# Designing a minibinder for the protease Prp

A phenylalanine marks one end of a largely helical site on Prp, a ribosomal processing cysteine protease from unclassified Bacillota. Our 68-residue minibinder lays two helices across this site. All effects on binding described here come from predicted structures, and neither structures nor outcomes have been measured.

Target sequence: MVKVILLFKKDQLIGFEMLGHANFDDYGKDIVCASVSVLAINTVNSIETFTKDVFDCTVREKDGFIRFQLISNISEESKLLLSAFNLGIQGINQQYCNNIDILNEEV

Starting binder: GRSPEEDRKLARFLRKNGALRREVRRLMEKYPDPQAQRLLGEIIANLQAIRDLILIAFGVDPAEVPDQ

The two are predicted to dock like this:
């Protein structure tokens, strides 16, 4: 089971947290975990590379944990990139709802 | 006009994005069932769309950049 928590502030998506299967050495045999991880990594890379937004990001490879949260003013670019991430996550849920658990959290 | 720093950042992003897309394609080869193919194909399309959006934002025509 892959867990994804979408982080909101005043109805604005500002980040996410995911926890996959522990001890992945590659993208292995869990298609859902690999898909969520790829979307998450690309989203973080995109925001980091092309915006000046300030964020916190924590990665623990041993248990497939990623937490990303914008902590300053949020650029329109980051809002778009996070919306694209959310769209991708909802698409995974539509096809593999028994393998992913999506929760919303207000911060 | 892109600065040399912006060119380096774009090149690094394209390499990372390409590596992710190649990894998803390898998974598609391992999991031939139609449901997995649909999901992994959608993930590649998402990664491609973000790549194209960023290229356009930097004034680059995505059609003129080799696909990794």
């Amino acid at each position: 089971m892959v867990k994804v928590i979408l982080l909101f502030k005043k109805d604005q998506l500002i980040g996410f947290e995911m926890l996959g299967h522990a001890n992945f050495d590659d993208y292995g045999k869990d298609i859902v975990c690999a898909s969520v991880s790829v979307l998450a990594i690309n989203t973080v890379n995109s925001i980091e590379t092309f915006t000046k937004d300030v964020f916190d990001c924590t990665v623990r490879e041993k248990d497939g944990f990623i937490r990303f949260q914008l902590i300053s003013n949020i650029s329109e670019e980051s809002k778009l990139l996070l919306s694209a991430f959310n769209l991708g996550i909802q698409g995974i849920n539509q096809q593999y709802c028994n393998n992913i658990d999506i929760l919303n959290e207000e911060v | 006009g892109r600065s040399p720093e912006e060119d380096r950042k774009l090149a690094r992003f394209l390499r990372k994005n390409g590596a992710l897309r190649r990894e998803v394609r390898r998974l598609m080869e391992k999991y031939p069932d139609p449901q997995a193919q649909r999901l992994l194909g959608e993930i590649i399309a998402n990664l491609q769309a973000i790549r194209d959006l960023i290229l356009i934002a930097f004034g680059v025509d995505p059609a003129e950049v080799p696909d990794q």

That phenylalanine is target F50. Beside it lies a polar stretch of N42, N45, S46 and T49, then a hydrophobic middle around V38, and a far end bearing I31, Q95 and Y96. Every mutation is in the binder, and each candidate is compared with the parent sequence, the best design so far.

## The middle of the site and the F50 end

Q: Is the interaction with the target likely to be reinforced by L20T?

A: No, it is predicted to be severely undermined. In the first helix, binder L20 rests against target V38, I41 and N42. With threonine, the binder cannot be placed reliably, perhaps because this shorter, more polar residue covers the patch poorly and is less suited to a helix.

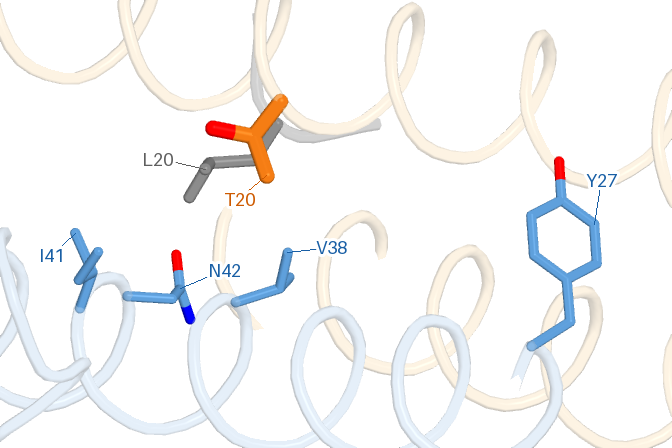
L20T beside target Y27, V38, I41 and N42, with the old side chain gray, the new one orange and target residues blue. Here and below, any dashes link polar atoms that lie close in one sampled model; the description keeps to bonds found in a majority of the models.

Q: Is F13S a neutral change as far as binding goes?

A: No, it is predicted to be beneficial, and it is kept. Binder F13 lies against target S46 and F50, whereas serine touches target T49 and hydrogen bonds to it. A hydroxyl may suit this polar stretch better than a bare ring. Elsewhere, binder K30 gains a salt bridge to target D30, while binder N17 and E42 lose hydrogen bonds.

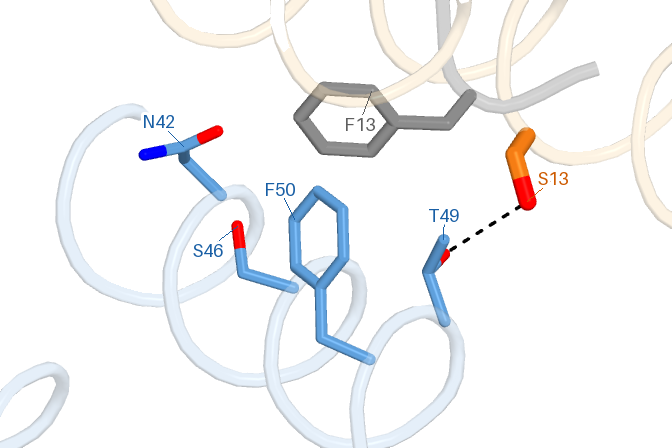
F13S with target N42, S46, T49 and F50.

Q: Should I prioritize S13Y when choosing which binders to make?

A: Yes, predicted binding rises, and Y13 enters the parent sequence. Tyrosine trades serine's hydrogen bond to target T49 for bonds to N42 and S46, while lying against N45, S46 and T49. Binder N17 also regains its bond to target N42. Tyrosine seems to combine a ring's broad surface with a useful hydroxyl.

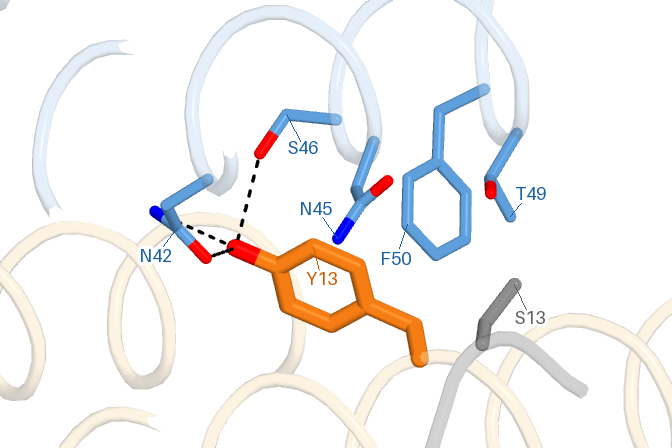
S13Y with target N42, N45, S46, T49 and F50.

Q: Are Y13R and E42D together likely to reinforce the interaction?

A: No, they are expected to weaken it greatly. Arginine forms a salt bridge with target E48 and a hydrogen bond to T49, but gives up tyrosine's bonds to N42 and S46. In the second helix, the shorter binder D42 loses the bond to target Q95. Either loss could matter, and the new salt bridge evidently does not compensate.

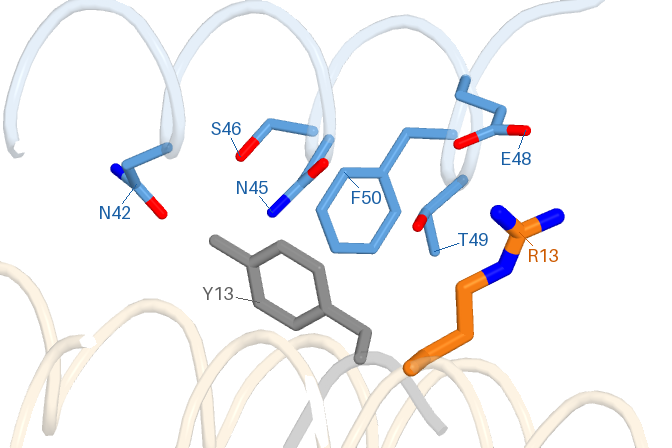
Y13R with target N42, N45, S46, E48, T49 and F50.

Q: Is the pairing of N17S and L20M neutral for binding?

A: No, it is modelled as highly detrimental. Binder S17 only grazes target N42, losing asparagine's hydrogen bond, while M20 keeps leucine's contacts with target V38, I41 and N42. The lost bond is a plausible cause, but methionine's flexibility could also carry a cost.

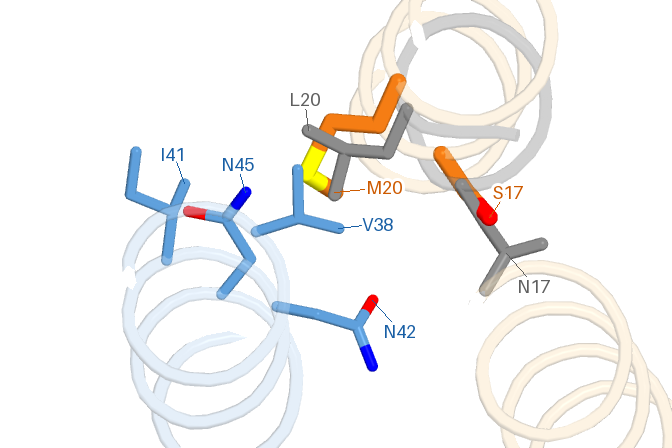
N17S and L20M with target V38, I41, N42 and N45.

Q: Does the I50T candidate deserve priority?

A: No, computed binding falls. Binder I50, in the second helix, only skims target N42, S46 and L81, and threonine skims just the first two. Binder F58 also shifts from target F50 to T49, so the effect may be indirect, through how the helix sits.

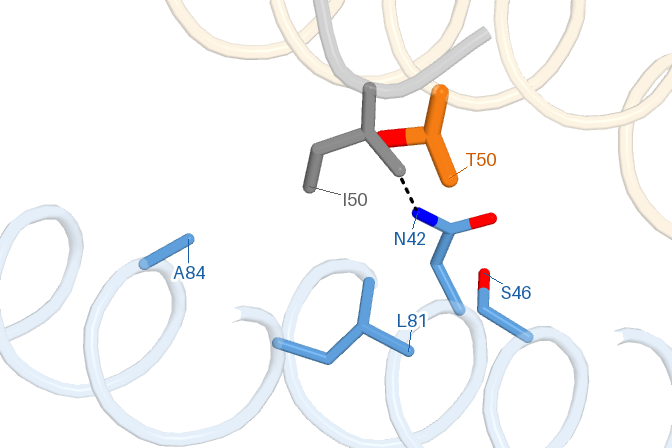
I50T with target N42, S46, L81 and A84.

Q: Is the interaction likely to be reinforced by K9N with L10I?

A: Yes, it is predicted to strengthen, and both mutations carry forward. Binder N9 still touches target T49 but lacks lysine's hydrogen bond to that residue's backbone. Binder I10 meets target F50, whereas L10 has no stable contact in the parent sequence. Covering the ring may outweigh the lost bond, though neither mutation is tested alone.

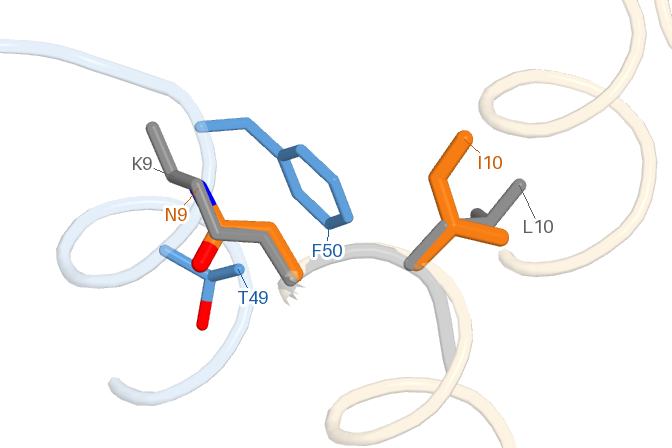
K9N and L10I with target T49 and F50.

## The far end and the neighboring hydrophobic surface

Q: Are K30Q and Q35D together a neutral change?

A: Yes, predicted binding is about the same, so the parent sequence stays. Binder K30 has no lasting target contact by now, and neither does glutamine. Binder Q35 hydrogen bonds to the backbone of target Q95 and touches Y96, whereas D35 bonds to Y96 through its own backbone, apparently a fair exchange.

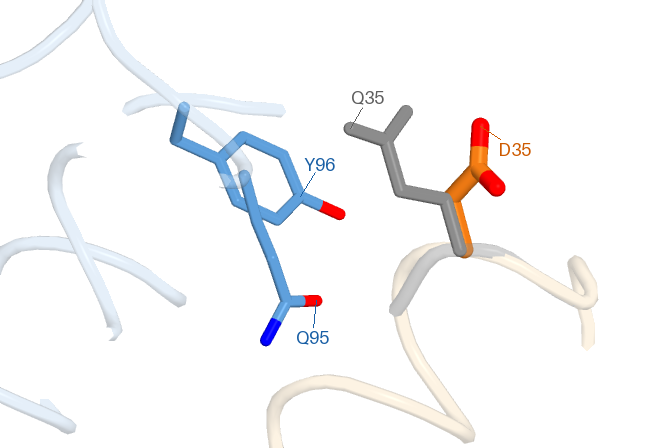
Q35D with target Q95 and Y96.

Q: Should I prioritize a candidate carrying A36T and L39I?

A: No, predicted binding falls sharply. Binder T36 touches target I31 but loses alanine's backbone hydrogen bond to Y96. Binder I39 keeps target I92 and Y96 while swapping I31 and Q95 for V32 and S35. The binder's loop also loses hydrogen bonds to target Y27 and D30. Both new side chains branch near the backbone, which may unsettle the start of the second helix.

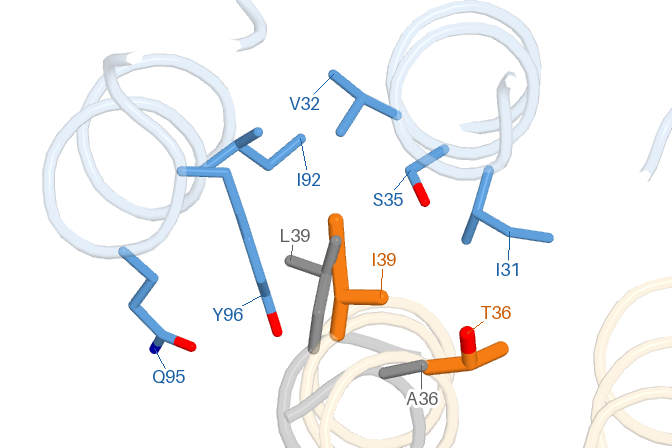
A36T and L39I with target I31, V32, S35, I92, Q95 and Y96.

Q: Is V24F combined with L39I likely to reinforce the interaction?

A: No, it is predicted to be badly undermined, and no trustworthy bound arrangement emerges. In the parent sequence, binder V24 sits against target V38, where phenylalanine may be too bulky. L39I is shared with the previous candidate, which makes it a suspect without proving it responsible.

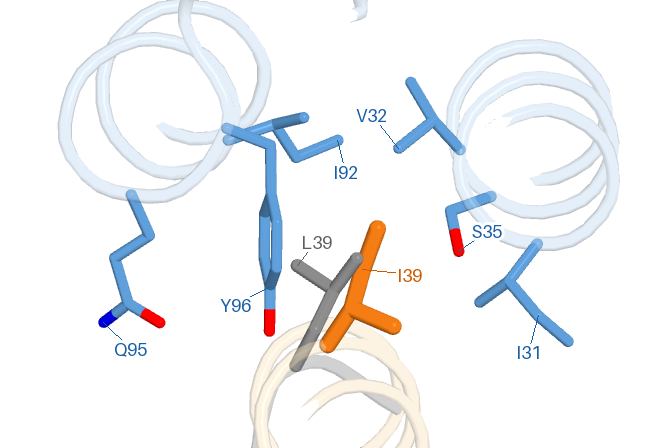
L39I with target I31, V32, S35, I92, Q95 and Y96.

Q: Is Y31F neutral as far as binding goes?

A: Yes, it is computed to be roughly neutral and is not adopted. In the binder's loop, Y31 touches target Y27 and I31 and hydrogen bonds to D30. Phenylalanine keeps only the I31 contact, and binder D33 loses its bond to target Y27. These hydrogen bonds may add little because water can replace them.

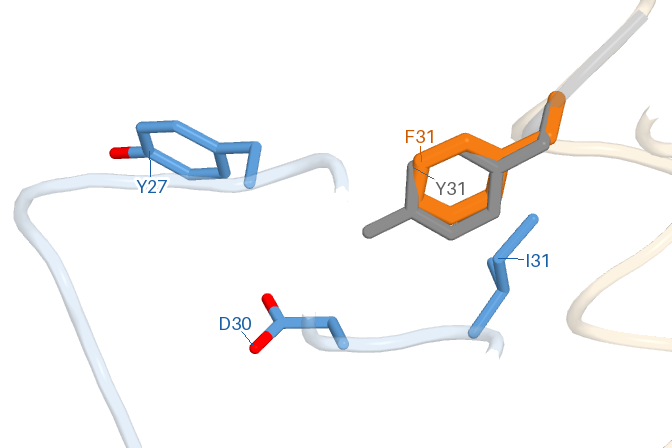
Y31F with target Y27, D30 and I31.

Q: Should I put I43F with L47S high among the binders to make?

A: No, expected binding drops steeply. Binder I43 nestles against target S35, L39 and I92, and binder L47 against target V38 and N42. The candidate has no dependable placement on the target. Phenylalanine may crowd one spot while serine leaves the other unfilled, but their effects cannot be separated.

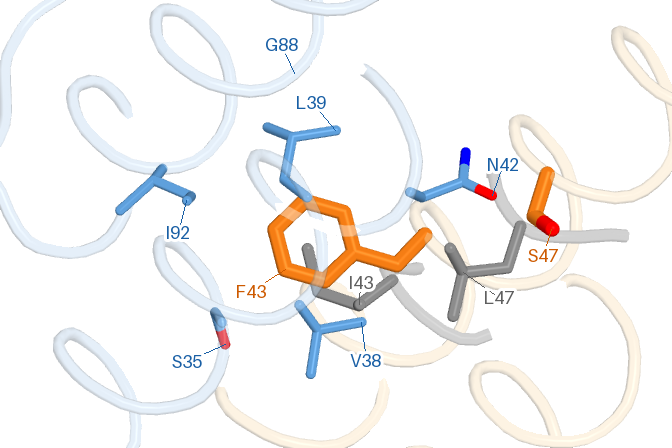
I43F and L47S with target S35, V38, L39, N42, G88 and I92.

Q: Is L27R likely to reinforce the interaction?

A: No, the prediction leaves it much as it is, and leucine stays. Binder L27 merely brushes target A34, while arginine rests on it and forms a salt bridge with D30. Binder L39 loses contact with target I31, however, and the cost of pulling charges out of water may also offset the gain.

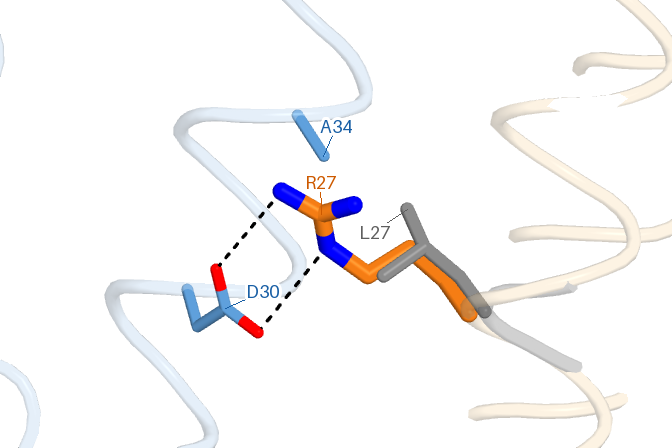
L27R with target D30 and A34.

Q: Is Y31V a neutral change?

A: Yes, modelled binding hardly moves, and tyrosine is retained. Valine scarcely reaches target I31, and the loop's hydrogen bonds to target D30 and Y27 disappear. Together with Y31F, this suggests that neither the hydroxyl nor the ring is essential here.

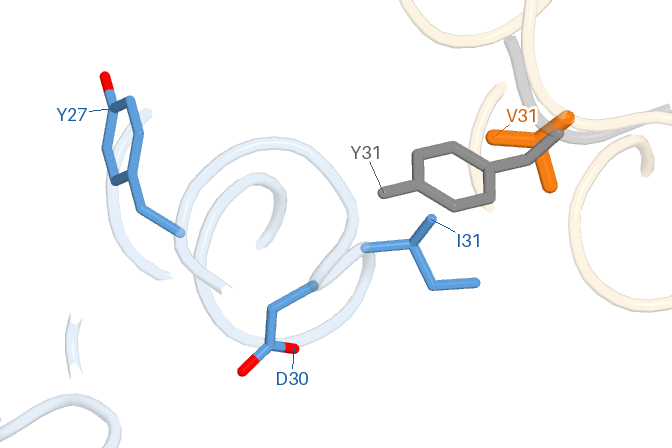
Y31V with target Y27, D30 and I31.

## Around target F50 and Q95

Q: Should I prioritize I54V?

A: No, predicted binding falls. Binder I54 leans on target F50, while valine, one carbon smaller, makes no consistent target contact. Binder Y13 also loses its bond to target N42, and binder N9 its contact with T49. Isoleucine's extra reach appears to help seat this end.

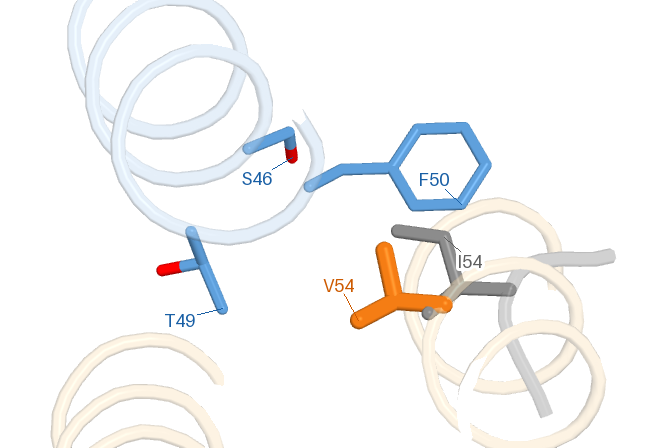
I54V with target S46, T49 and F50.

Q: Is the interaction likely to be reinforced by R38N?

A: No, it is expected to stay about level, so the mutation is not kept. Binder R38 lies against target Q95, and asparagine hydrogen bonds to it instead, while binder L39 loses contact with target I31. An added hydrogen bond need not bring a net gain.

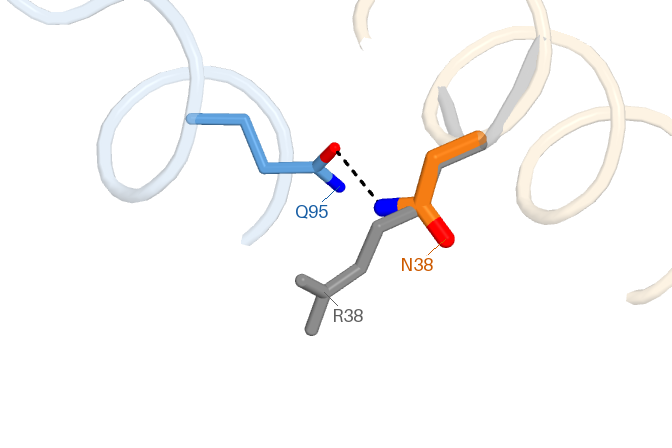
R38N with target Q95.

Q: Is Y13I neutral for binding?

A: No, it is predicted to be very detrimental. In the parent sequence, binder Y13 bonds to target N42 and S46 and touches N45 and F50. With isoleucine, the binder's placement becomes uncertain. Since little serine does well here, smaller size alone is an unlikely explanation, and a branched hydrocarbon probably suits these polar neighbors poorly.

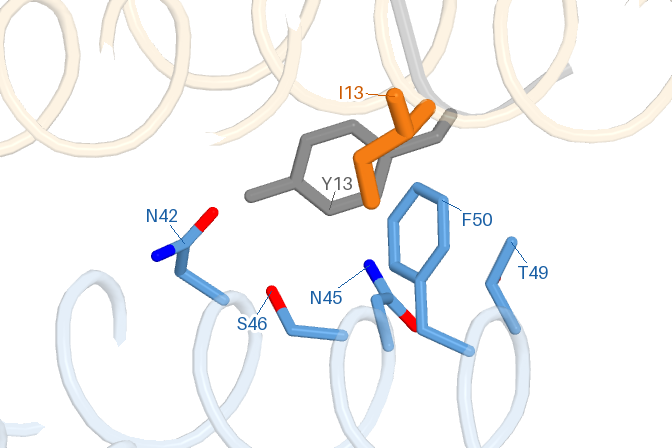
Y13I with target N42, N45, S46, T49 and F50.

Q: Is there reason to prioritize Q35R?

A: Not particularly, as computed binding is essentially unchanged and the parent sequence stands. Arginine preserves glutamine's bond to the backbone of target Q95 and its contact with Y96, and adds a bond from its own backbone to Y96. Binder L39 loses contact with target Q95. Given the earlier candidate with aspartate, this position seems to tolerate either charge.

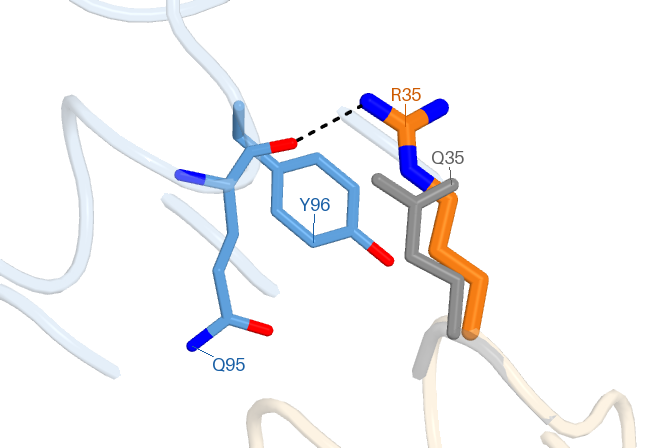
Q35R with target Q95 and Y96.

## What this target wants from a binder

The best design overall carries K9N, L10I and F13Y, the last reached by way of serine. It is predicted to bind far better than the start, with a confidently modelled interface.

Final binder: GRSPEEDRNIARYLRKNGALRREVRRLMEKYPDPQAQRLLGEIIANLQAIRDLILIAFGVDPAEVPDQ

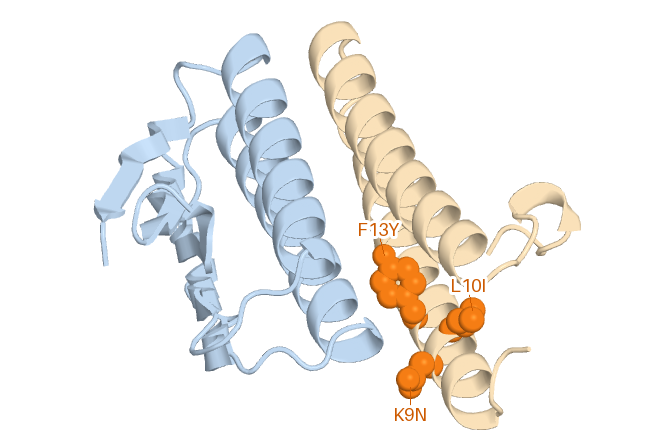
The final complex, with the target pale blue, the binder pale orange and side chains that differ from the start as orange spheres.

Along the polar stretch, the predictions favor an uncharged, hydroxyl-bearing residue at binder position 13, best of all tyrosine reaching target N42 and S46. They disfavor isoleucine there, and possibly arginine. Binder N17 and E42 seem worth keeping for their hydrogen bonds, although each is changed only in a pair.

For hydrophobic contact, the predictions favor binder L20 against target V38 and I41, binder I54 against target F50, and isoleucine over threonine at binder position 50. Paired mutations give more tentative support to binder I10 with N9, and to V24, A36, L39, I43 and L47. Across these hydrophobic positions, the predictions caution against shorter or polar replacements, bulky rings, and new branching near the backbone early in the second helix.

Binder positions 27, 30, 31, 35 and 38 tolerate the substitutions tried, but new salt bridges or hydrogen bonds there bring no predicted gain.